# Design review: a nanobody against a KTSC domain-containing protein

The target was a KTSC domain-containing protein from Pseudomonadota. Its binding site lay mainly on helices and neighbouring loops, where hydrophobic side chains sat among polar residues and exposed backbone.

Target sequence: MRRVESSSIETVSYDHETRRLYLRFTGSGKAYVYYDVPSSIFDELMRAESKGGFVNTMIKGSYDYRRL

Starting nanobody: EVQLVESGGGLVQPGRSLTLSCAASGFTVSRYIMGWYRQAPGKQRELVAAINKGKTYPADSVKGRFTISRDNAKNSIYLQMNSLRPEDTALYYCAAWPRYSEDTYWGQGTQVTVSS

Computed backbone of the complex, before any changes:
Amino acid sequence: MRRVESSSIETVSYDHETRRLYLRFTGSGKAYVYYDVPSSIFDELMRAESKGGFVNTMIKGSYDYRRL
Amino acid sequence: EVQLVESGGGLVQPGRSLTLSCAASGFTVSRYIMGWYRQAPGKQRELVAAINKGKTYPADSVKGRFTISRDNAKNSIYLQMNSLRPEDTALYYCAAWPRYSEDTYWGQGTQVTVSS
């Protein structure tokens, strides 16, 4: 996982082979895996200045997930 | 056949407003993540705003000035651009992301030029 500049997201990691997106949230410290996330969505997340806003809009509610 | 057709671009003075439209055919906009991108000469295409299941995301550079919206009856999305600045000058594209596909659908673009 990579540390990112964000007030709500601590780390982001993406497995291109499995299309699994791994996120760790700063407040809770909890980590999640999101399944079947296209690489184009990951690329836009990494470009976003507000990664928390991007996750809330584009990731949550769009992809199945599991808490790690 | 999937098509995205943008309209509403033009030349406007700084501080003015403009509304862009994107009419979609071949798919239902409410079932996709929809967005507006822009590309200025010599720069990479950047996401301006997106809409997904009623939630909206504006890029930081346009937050508070640009608003994306959707009209399901017309199968269209819009970009309301307020307080336009010269740096908003770009070719604006409508885009659709199928939720699980690597393929993104793109329109041909509409030019917005903000100049005195």

All structures and binding effects here were predicted by a model, and experiments might show something different. Residues are numbered sequentially along each chain, without an antibody numbering scheme.

In the starting design, the nanobody's CDR1 touched target Met58, CDR2 lay along the target from Gly53 to Ser62, and CDR3 reached target Arg19, Ser39 and Tyr63. Framework residues Tyr37 and Leu47 met target Glu44 and Phe54, respectively. Each round modified the current lead, meaning the best design so far, and was judged against it.

## Round 1: Y57R

Y57R in CDR2 was predicted to weaken binding greatly, and the starting design remained the lead. Binder Tyr57 had rested against target Gly53, Phe54 and Thr57, whereas the variant could not be placed reliably. A flexible, charged arginine was probably a poor replacement for a flat ring on this helical surface.

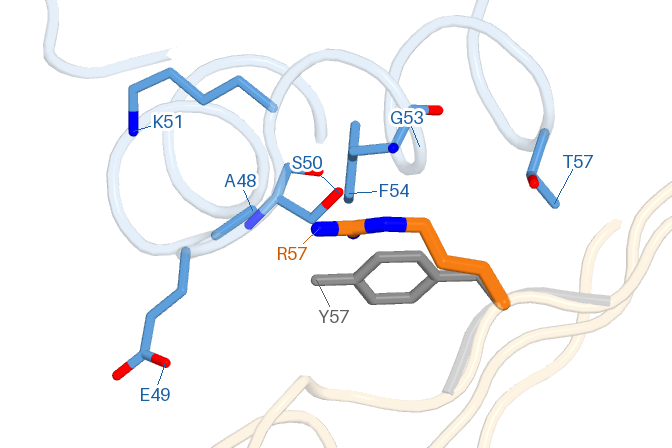
Y57R overlaid on the earlier pose, with the old side chain gray, the new one orange, and target residues including Gly53, Phe54 and Thr57 blue. Here and below, any dashes link polar atoms that lie close in one sampled model; the text follows the consensus of the predictions, so the two can differ.

## Round 2: T104I

T104I in CDR3 was predicted to strengthen binding and was carried forward. Threonine and isoleucine each only grazed target Ser40. The substitution exchanged a hydroxyl for more hydrocarbon at the edge of the interface, but the contacts did not explain the gain.

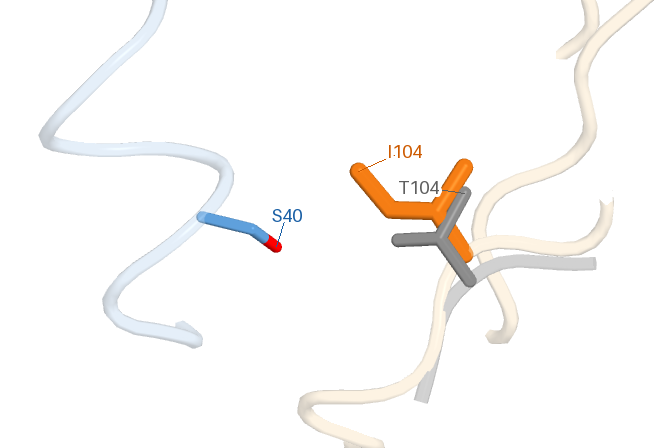
T104I beside target Ser40.

## Round 3: P58Y, P98S, Y100S and E102S

With P58Y in CDR2 and P98S, Y100S and E102S in CDR3, predicted affinity was higher, and all four entered the current lead. Neither proline had made a steady contact, while the new Tyr58 brushed target Ser50 and the new Ser98 brushed target Pro38 and Ile41.

Binder Ser100 kept a backbone hydrogen bond to target Arg19 but lost the tyrosine's packing on target Asp36 and Tyr63. Binder Ser102 preserved hydrogen bonding to target Ser39 while giving up the glutamate's salt bridge to Arg19. Elsewhere, binder Lys55 gained a bond to the backbone of target Lys60, and binder Lys53 lost its bond to target Gly61. Removing the prolines may have let the loops settle better, but no single substitution could be credited.

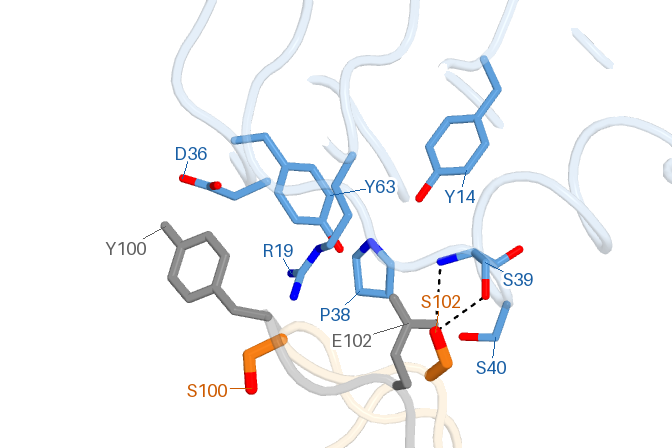
E102S and Y100S with target Arg19, Asp36, Pro38, Ser39 and Tyr63.

## Round 4: Y57E, R99N, S101D and S102Y

Combining Y57E in CDR2 with R99N, S101D and S102Y in CDR3 made the nanobody far less likely to bind, by the model, and the set was dropped. In the current lead, Tyr57 supplemented its packing with hydrogen bonds to the backbone of target Glu49 and Ser50, while binder Ser102 bonded to target Ser39. The variant had no dependable pose. Placing an acid near target Glu49 may have contributed, though that change was not isolated.

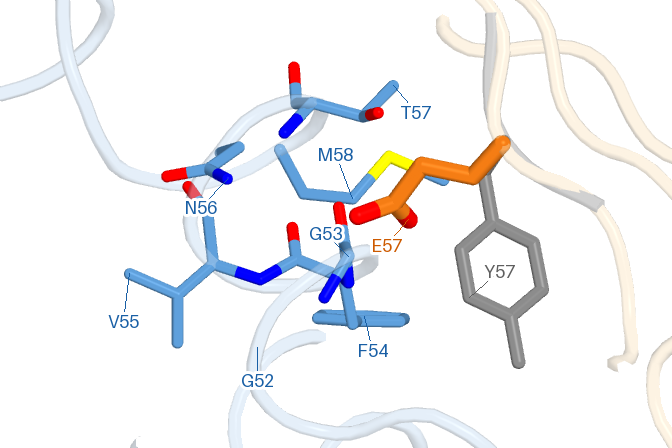
Y57E superimposed on the earlier pose, near target Gly53, Phe54 and Thr57.

## Round 5: Y57I, R99M, S101D and S102R

The variant carrying Y57I, R99M, S101D and S102R was predicted to bind much more weakly and was set aside. Binder Ile57 still touched target Gly53 and Thr57, but lost target Phe54 and the tyrosine's hydrogen bonds. Binder Met99 lay against target Ser62 without the backbone bond that arginine had made to target Tyr63. Binder Arg102 lost the bonds to target Ser39 and brought positive charge close to target Arg19. Any of these could have hurt; binder Asp101 remained peripheral.

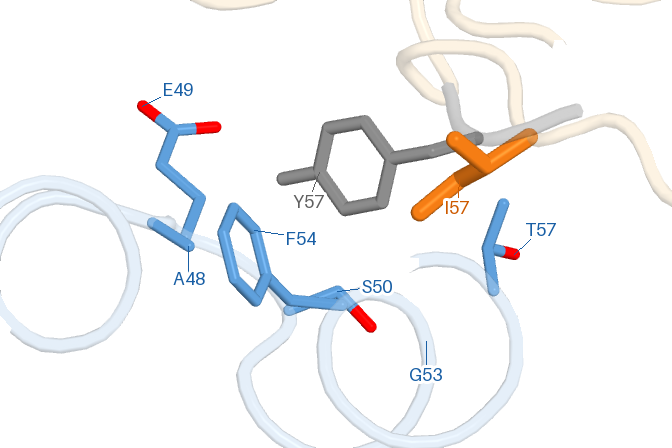
Y57I among target Glu49, Ser50, Gly53, Phe54 and Thr57.

## Round 6: A50Y, K55S, S100W and D103N

A50Y and K55S in CDR2, together with S100W and D103N in CDR3, lowered predicted affinity sharply, leaving the lead unchanged. No credible complex emerged. Small residues had occupied binder position 50, near target Met58, and position 100, near target Arg19, so large rings may have crowded these sites. Serine also lacked the reach of binder Lys55 toward the backbone of target Asn56 and Lys60. The individual effects could not be separated.

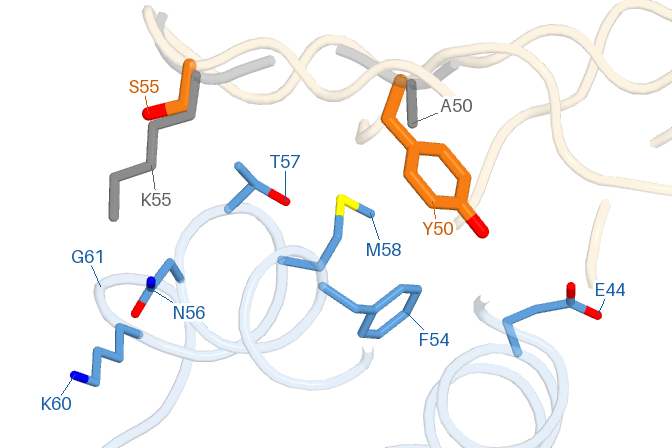
A50Y and K55S with target residues including Asn56, Thr57, Met58 and Lys60.

## Round 7: N52T

N52T in CDR2 was predicted to weaken binding substantially and was not kept. Binder Asn52 had hydrogen-bonded to target Ser62 and to the backbone of target Thr57. Threonine retained only the Thr57 bond, and binder Ala59 and Ser61 lost contact with target Glu49. The shorter side chain apparently could not bridge the site as the amide had.

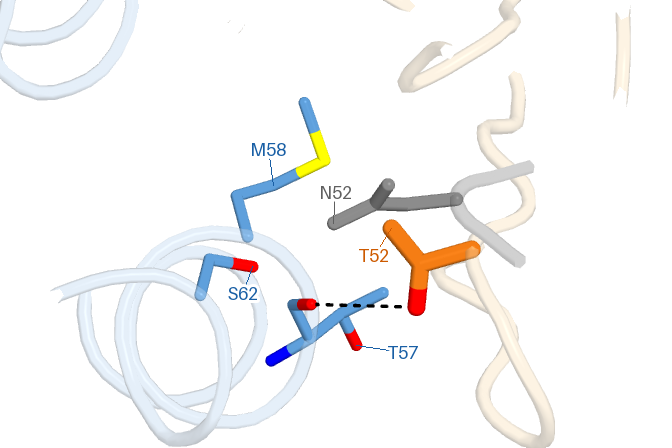
N52T next to target Thr57, Met58 and Ser62.

## Round 8: N52D, W97Y, S98G and S101G

Predicted affinity was far lower with N52D in CDR2 and W97Y, S98G and S101G in CDR3, so none was retained. The model found no reliable binding arrangement. Aspartate removed the side-chain hydrogen-bond donor at binder position 52, tyrosine replaced a tryptophan lying against target Glu44 and Met58, and the glycines may have loosened CDR3. Which mattered most was unresolved.

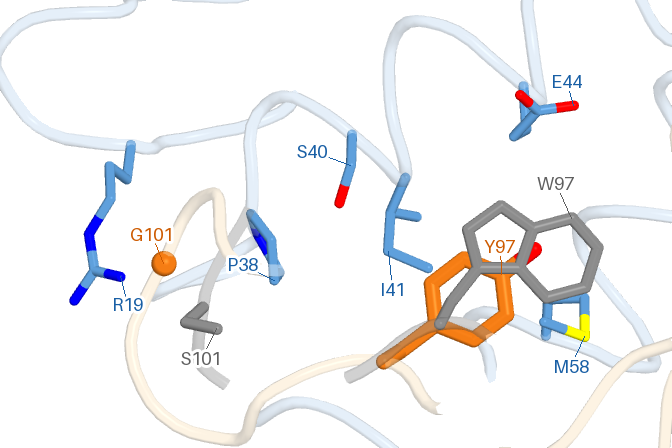
W97Y and S101G near target Pro38, Ser40, Ile41, Glu44 and Met58.

## Round 9: T28A

T28A in CDR1 left predicted affinity essentially unchanged, and the current lead kept its threonine. Neither side chain made a lasting contact with the target, consistent with a position outside the interface.

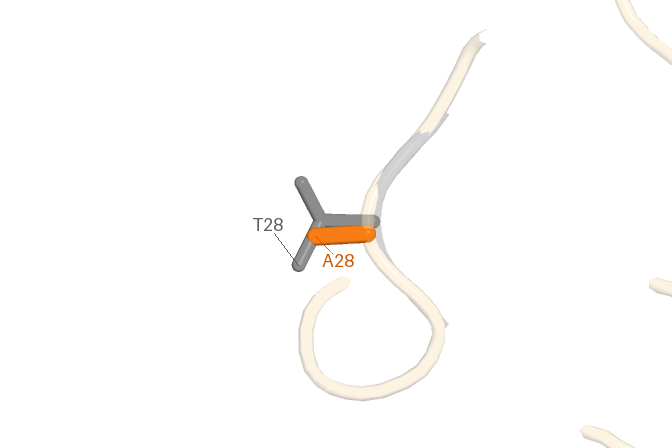
T28A, with no target residue near enough to draw.

## Round 10: Y57N

With Y57N, the nanobody was much less likely to bind, by the model, and tyrosine stayed. Binder Asn57 touched only target Thr57, losing the contacts with target Glu49, Ser50, Gly53 and Phe54. Nearby, binder Lys55 also lost its hold on the target. A small polar group seemed unable to replace the ring's broad surface.

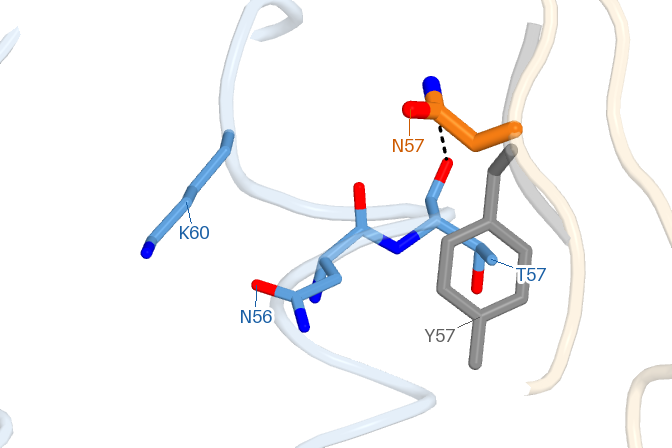
Y57N with the old binder overlaid on the new pose, beside target Asn56, Thr57 and Lys60.

## Round 11: K55F

K55F in CDR2 was predicted to weaken binding and was discarded. Phenylalanine still leaned on target Thr57 but lost the lysine's hydrogen bonds to the backbone of target Asn56 and Lys60. Lysine probably suited this spot because its hydrocarbon stem could pack while its amine reached backbone carbonyls.

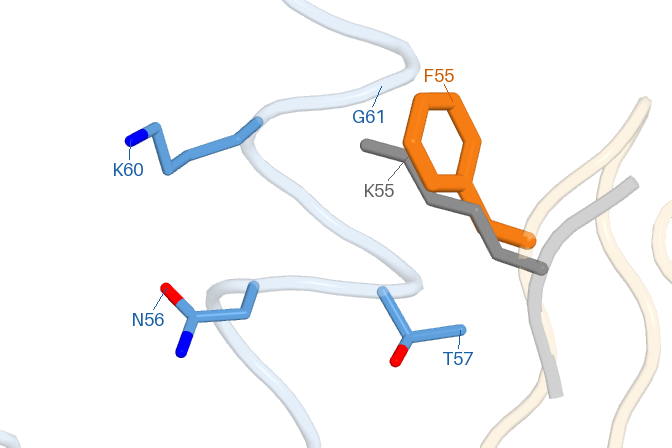
K55F alongside target Asn56, Thr57, Lys60 and Gly61.

## Round 12: Y57F

The Y57F variant was predicted to bind more weakly and did not replace the lead. Its ring stayed against target Gly53, Phe54 and Thr57, but the hydrogen bonds to the backbone of target Glu49 and Ser50 disappeared with the hydroxyl. The penalty was smaller than for arginine or asparagine, suggesting that the ring and the hydroxyl each contributed.

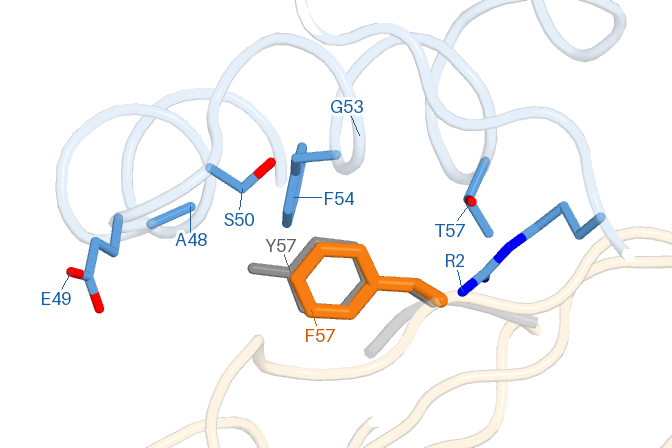
Y57F with target Glu49, Ser50, Gly53, Phe54 and Thr57.

## Round 13: I33V

Predicted affinity was lower with I33V in CDR1, so isoleucine was retained. Valine still contacted target Met58, while binder Trp97 shifted its packing from target Glu44 to Ile41. Being one carbon smaller, valine may have filled the space beside the methionine less snugly.

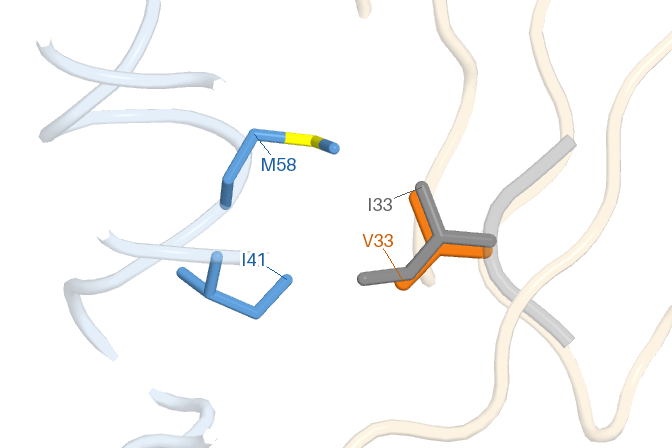
I33V near target Ile41 and Met58.

## Round 14: I33Y

I33Y made binding less likely, by the model, and was not adopted. Tyrosine kept the packing on target Met58, reached target Ile41, and added hydrogen bonds to target Ser62, Tyr63 and the Met58 backbone. These richer contacts did not explain the result, although binder Ser61 lost a backbone bond to target Glu49. Burying a larger, more polar side chain may have cost more than it returned.

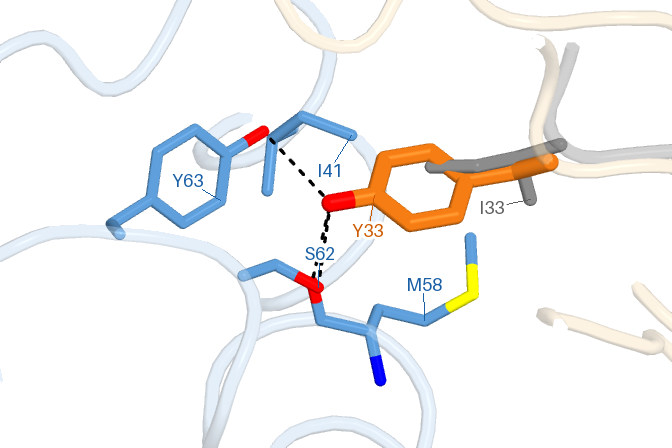
I33Y among target Ile41, Met58, Ser62 and Tyr63.

## Round 15: R99F

R99F in CDR3 was predicted to weaken binding, and the current lead stood. The backbone of binder Arg99 had hydrogen-bonded to target Tyr63; phenylalanine instead rested on target Ser62. Because the lost bond came from the main chain, the substitution probably acted by shifting the loop.

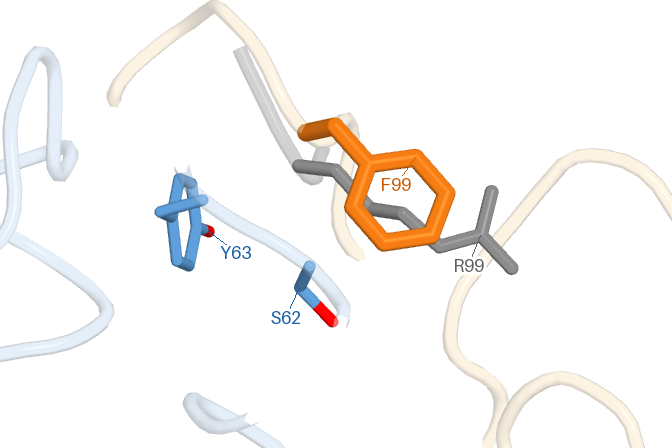
R99F beside target Ser62 and Tyr63.

## Round 16: I33R, N52F, Y57I and S100D

Together, I33R, N52F, Y57I and S100D, spanning all three CDRs, gave much lower predicted affinity and were rejected. The variant's position on the target was uncertain. It put a charge where binder Ile33 had met hydrophobic target Met58, and removed the hydrogen-bonding side chains of binder Asn52 and Tyr57. Earlier single substitutions made each position a plausible cause.

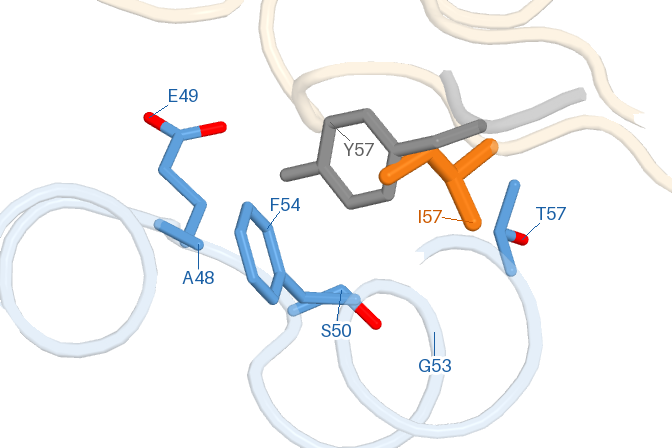
Y57I near target Ser50, Gly53, Phe54 and Thr57.

## Round 17: N52Y

The N52Y variant was predicted to bind far more weakly and was dropped. Tyrosine only skimmed target Met58 and lost the asparagine's bonds to target Thr57 and Ser62. Binder Thr56 and Tyr57 also lost contact with target Thr57, suggesting that the bulky ring displaced this part of CDR2.

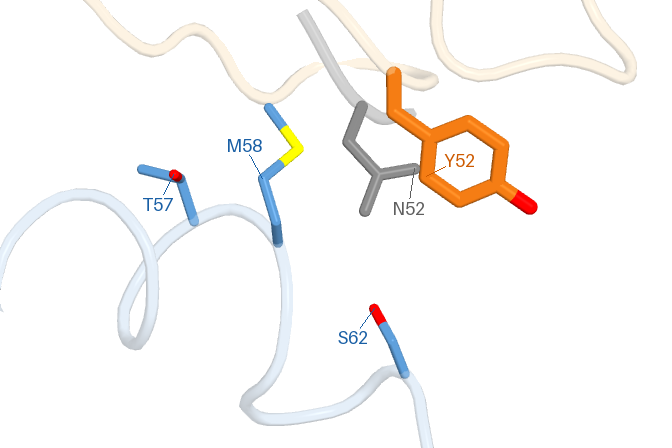
N52Y with target Thr57, Met58 and Ser62.

## Round 18: N52E

N52E left the nanobody far less likely to bind, by the model, so asparagine remained. No trustworthy pose was available for comparing contacts. Glutamate is longer, charged and unable to donate a side-chain hydrogen bond. Together with the threonine and tyrosine results, this suggested that bridging target Thr57 and Ser62 depended on asparagine's size as well as its amide.

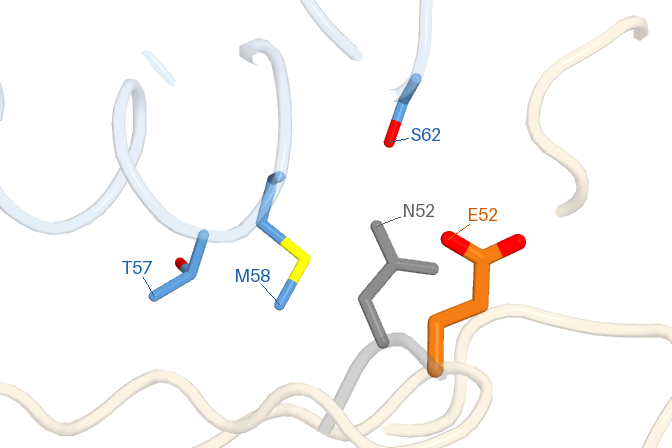
N52E close to target Thr57, Met58 and Ser62.

## Round 19: W97L

With W97L in CDR3, the nanobody was predicted to bind more tightly and became the current lead. Tryptophan had packed against target Glu44 and Met58, whereas leucine made only light contact with target Ile41 and Glu44. The contacts alone did not account for the gain; a smaller hydrophobic residue may have eased crowding.

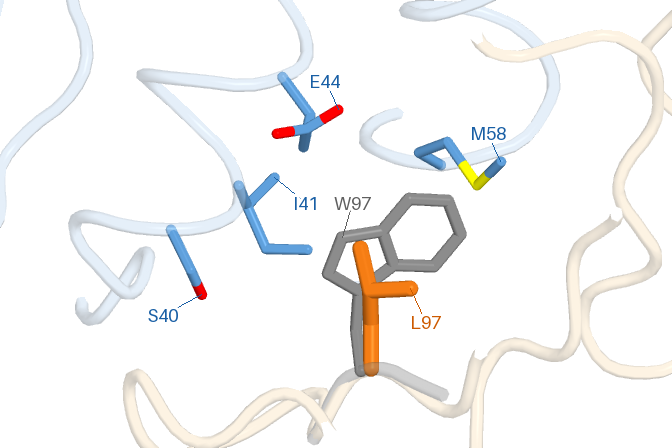
W97L among target Ser40, Ile41, Glu44 and Met58.

## The resulting design

The best design overall came from round 19 and carried P58Y, W97L, P98S, Y100S, E102S and T104I. It was predicted to bind much more tightly than the starting nanobody, with a confidently modelled interface.

Final sequence: EVQLVESGGGLVQPGRSLTLSCAASGFTVSRYIMGWYRQAPGKQRELVAAINKGKTYYADSVKGRFTISRDNAKNSIYLQMNSLRPEDTALYYCAALSRSSSDIYWGQGTQVTVSS

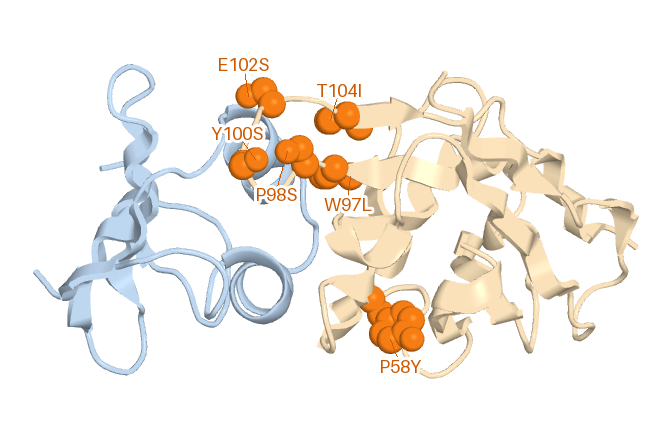
The whole final complex, with the target pale blue, the binder pale orange and side chains that differ from the start shown as orange spheres.

## What the predictions favored

The predictions favored preserving the CDR2 contacts around target Thr57. Binder position 57 preferred tyrosine, with its ring on target Gly53, Phe54 and Thr57 and its hydroxyl at the backbone of target Ser50. Position 52 preferred asparagine, linking target Thr57 and Ser62, and position 55 did better with lysine than with phenylalanine. In CDR1, isoleucine at position 33 suited target Met58 better than valine or tyrosine. Framework Tyr37 and Leu47 retained their contacts but were never varied, nor were binder Glu46 and Asp60, which sat near the like-charged target Glu49.

CDR3 offered more room for change. The model favored leucine over tryptophan at binder position 97, and isoleucine at 104, which finally packed against target Ser40. Binder Arg99 and Ser100 supplied backbone bonds to target Tyr63 and Arg19, respectively, and binder Ser102 bonded to target Ser39. The new serines and binder Tyr58 were supported only as a group.

The predictions argued against removing the ring or hydroxyl of binder Tyr57, replacing Asn52, resizing Ile33, or putting phenylalanine at positions 55 and 99. Extra contacts alone did not ensure higher predicted affinity: this target appeared to favor moderately sized hydrophobic side chains near its Ile41 and Met58, surrounded by polar groups placed to meet its exposed backbone.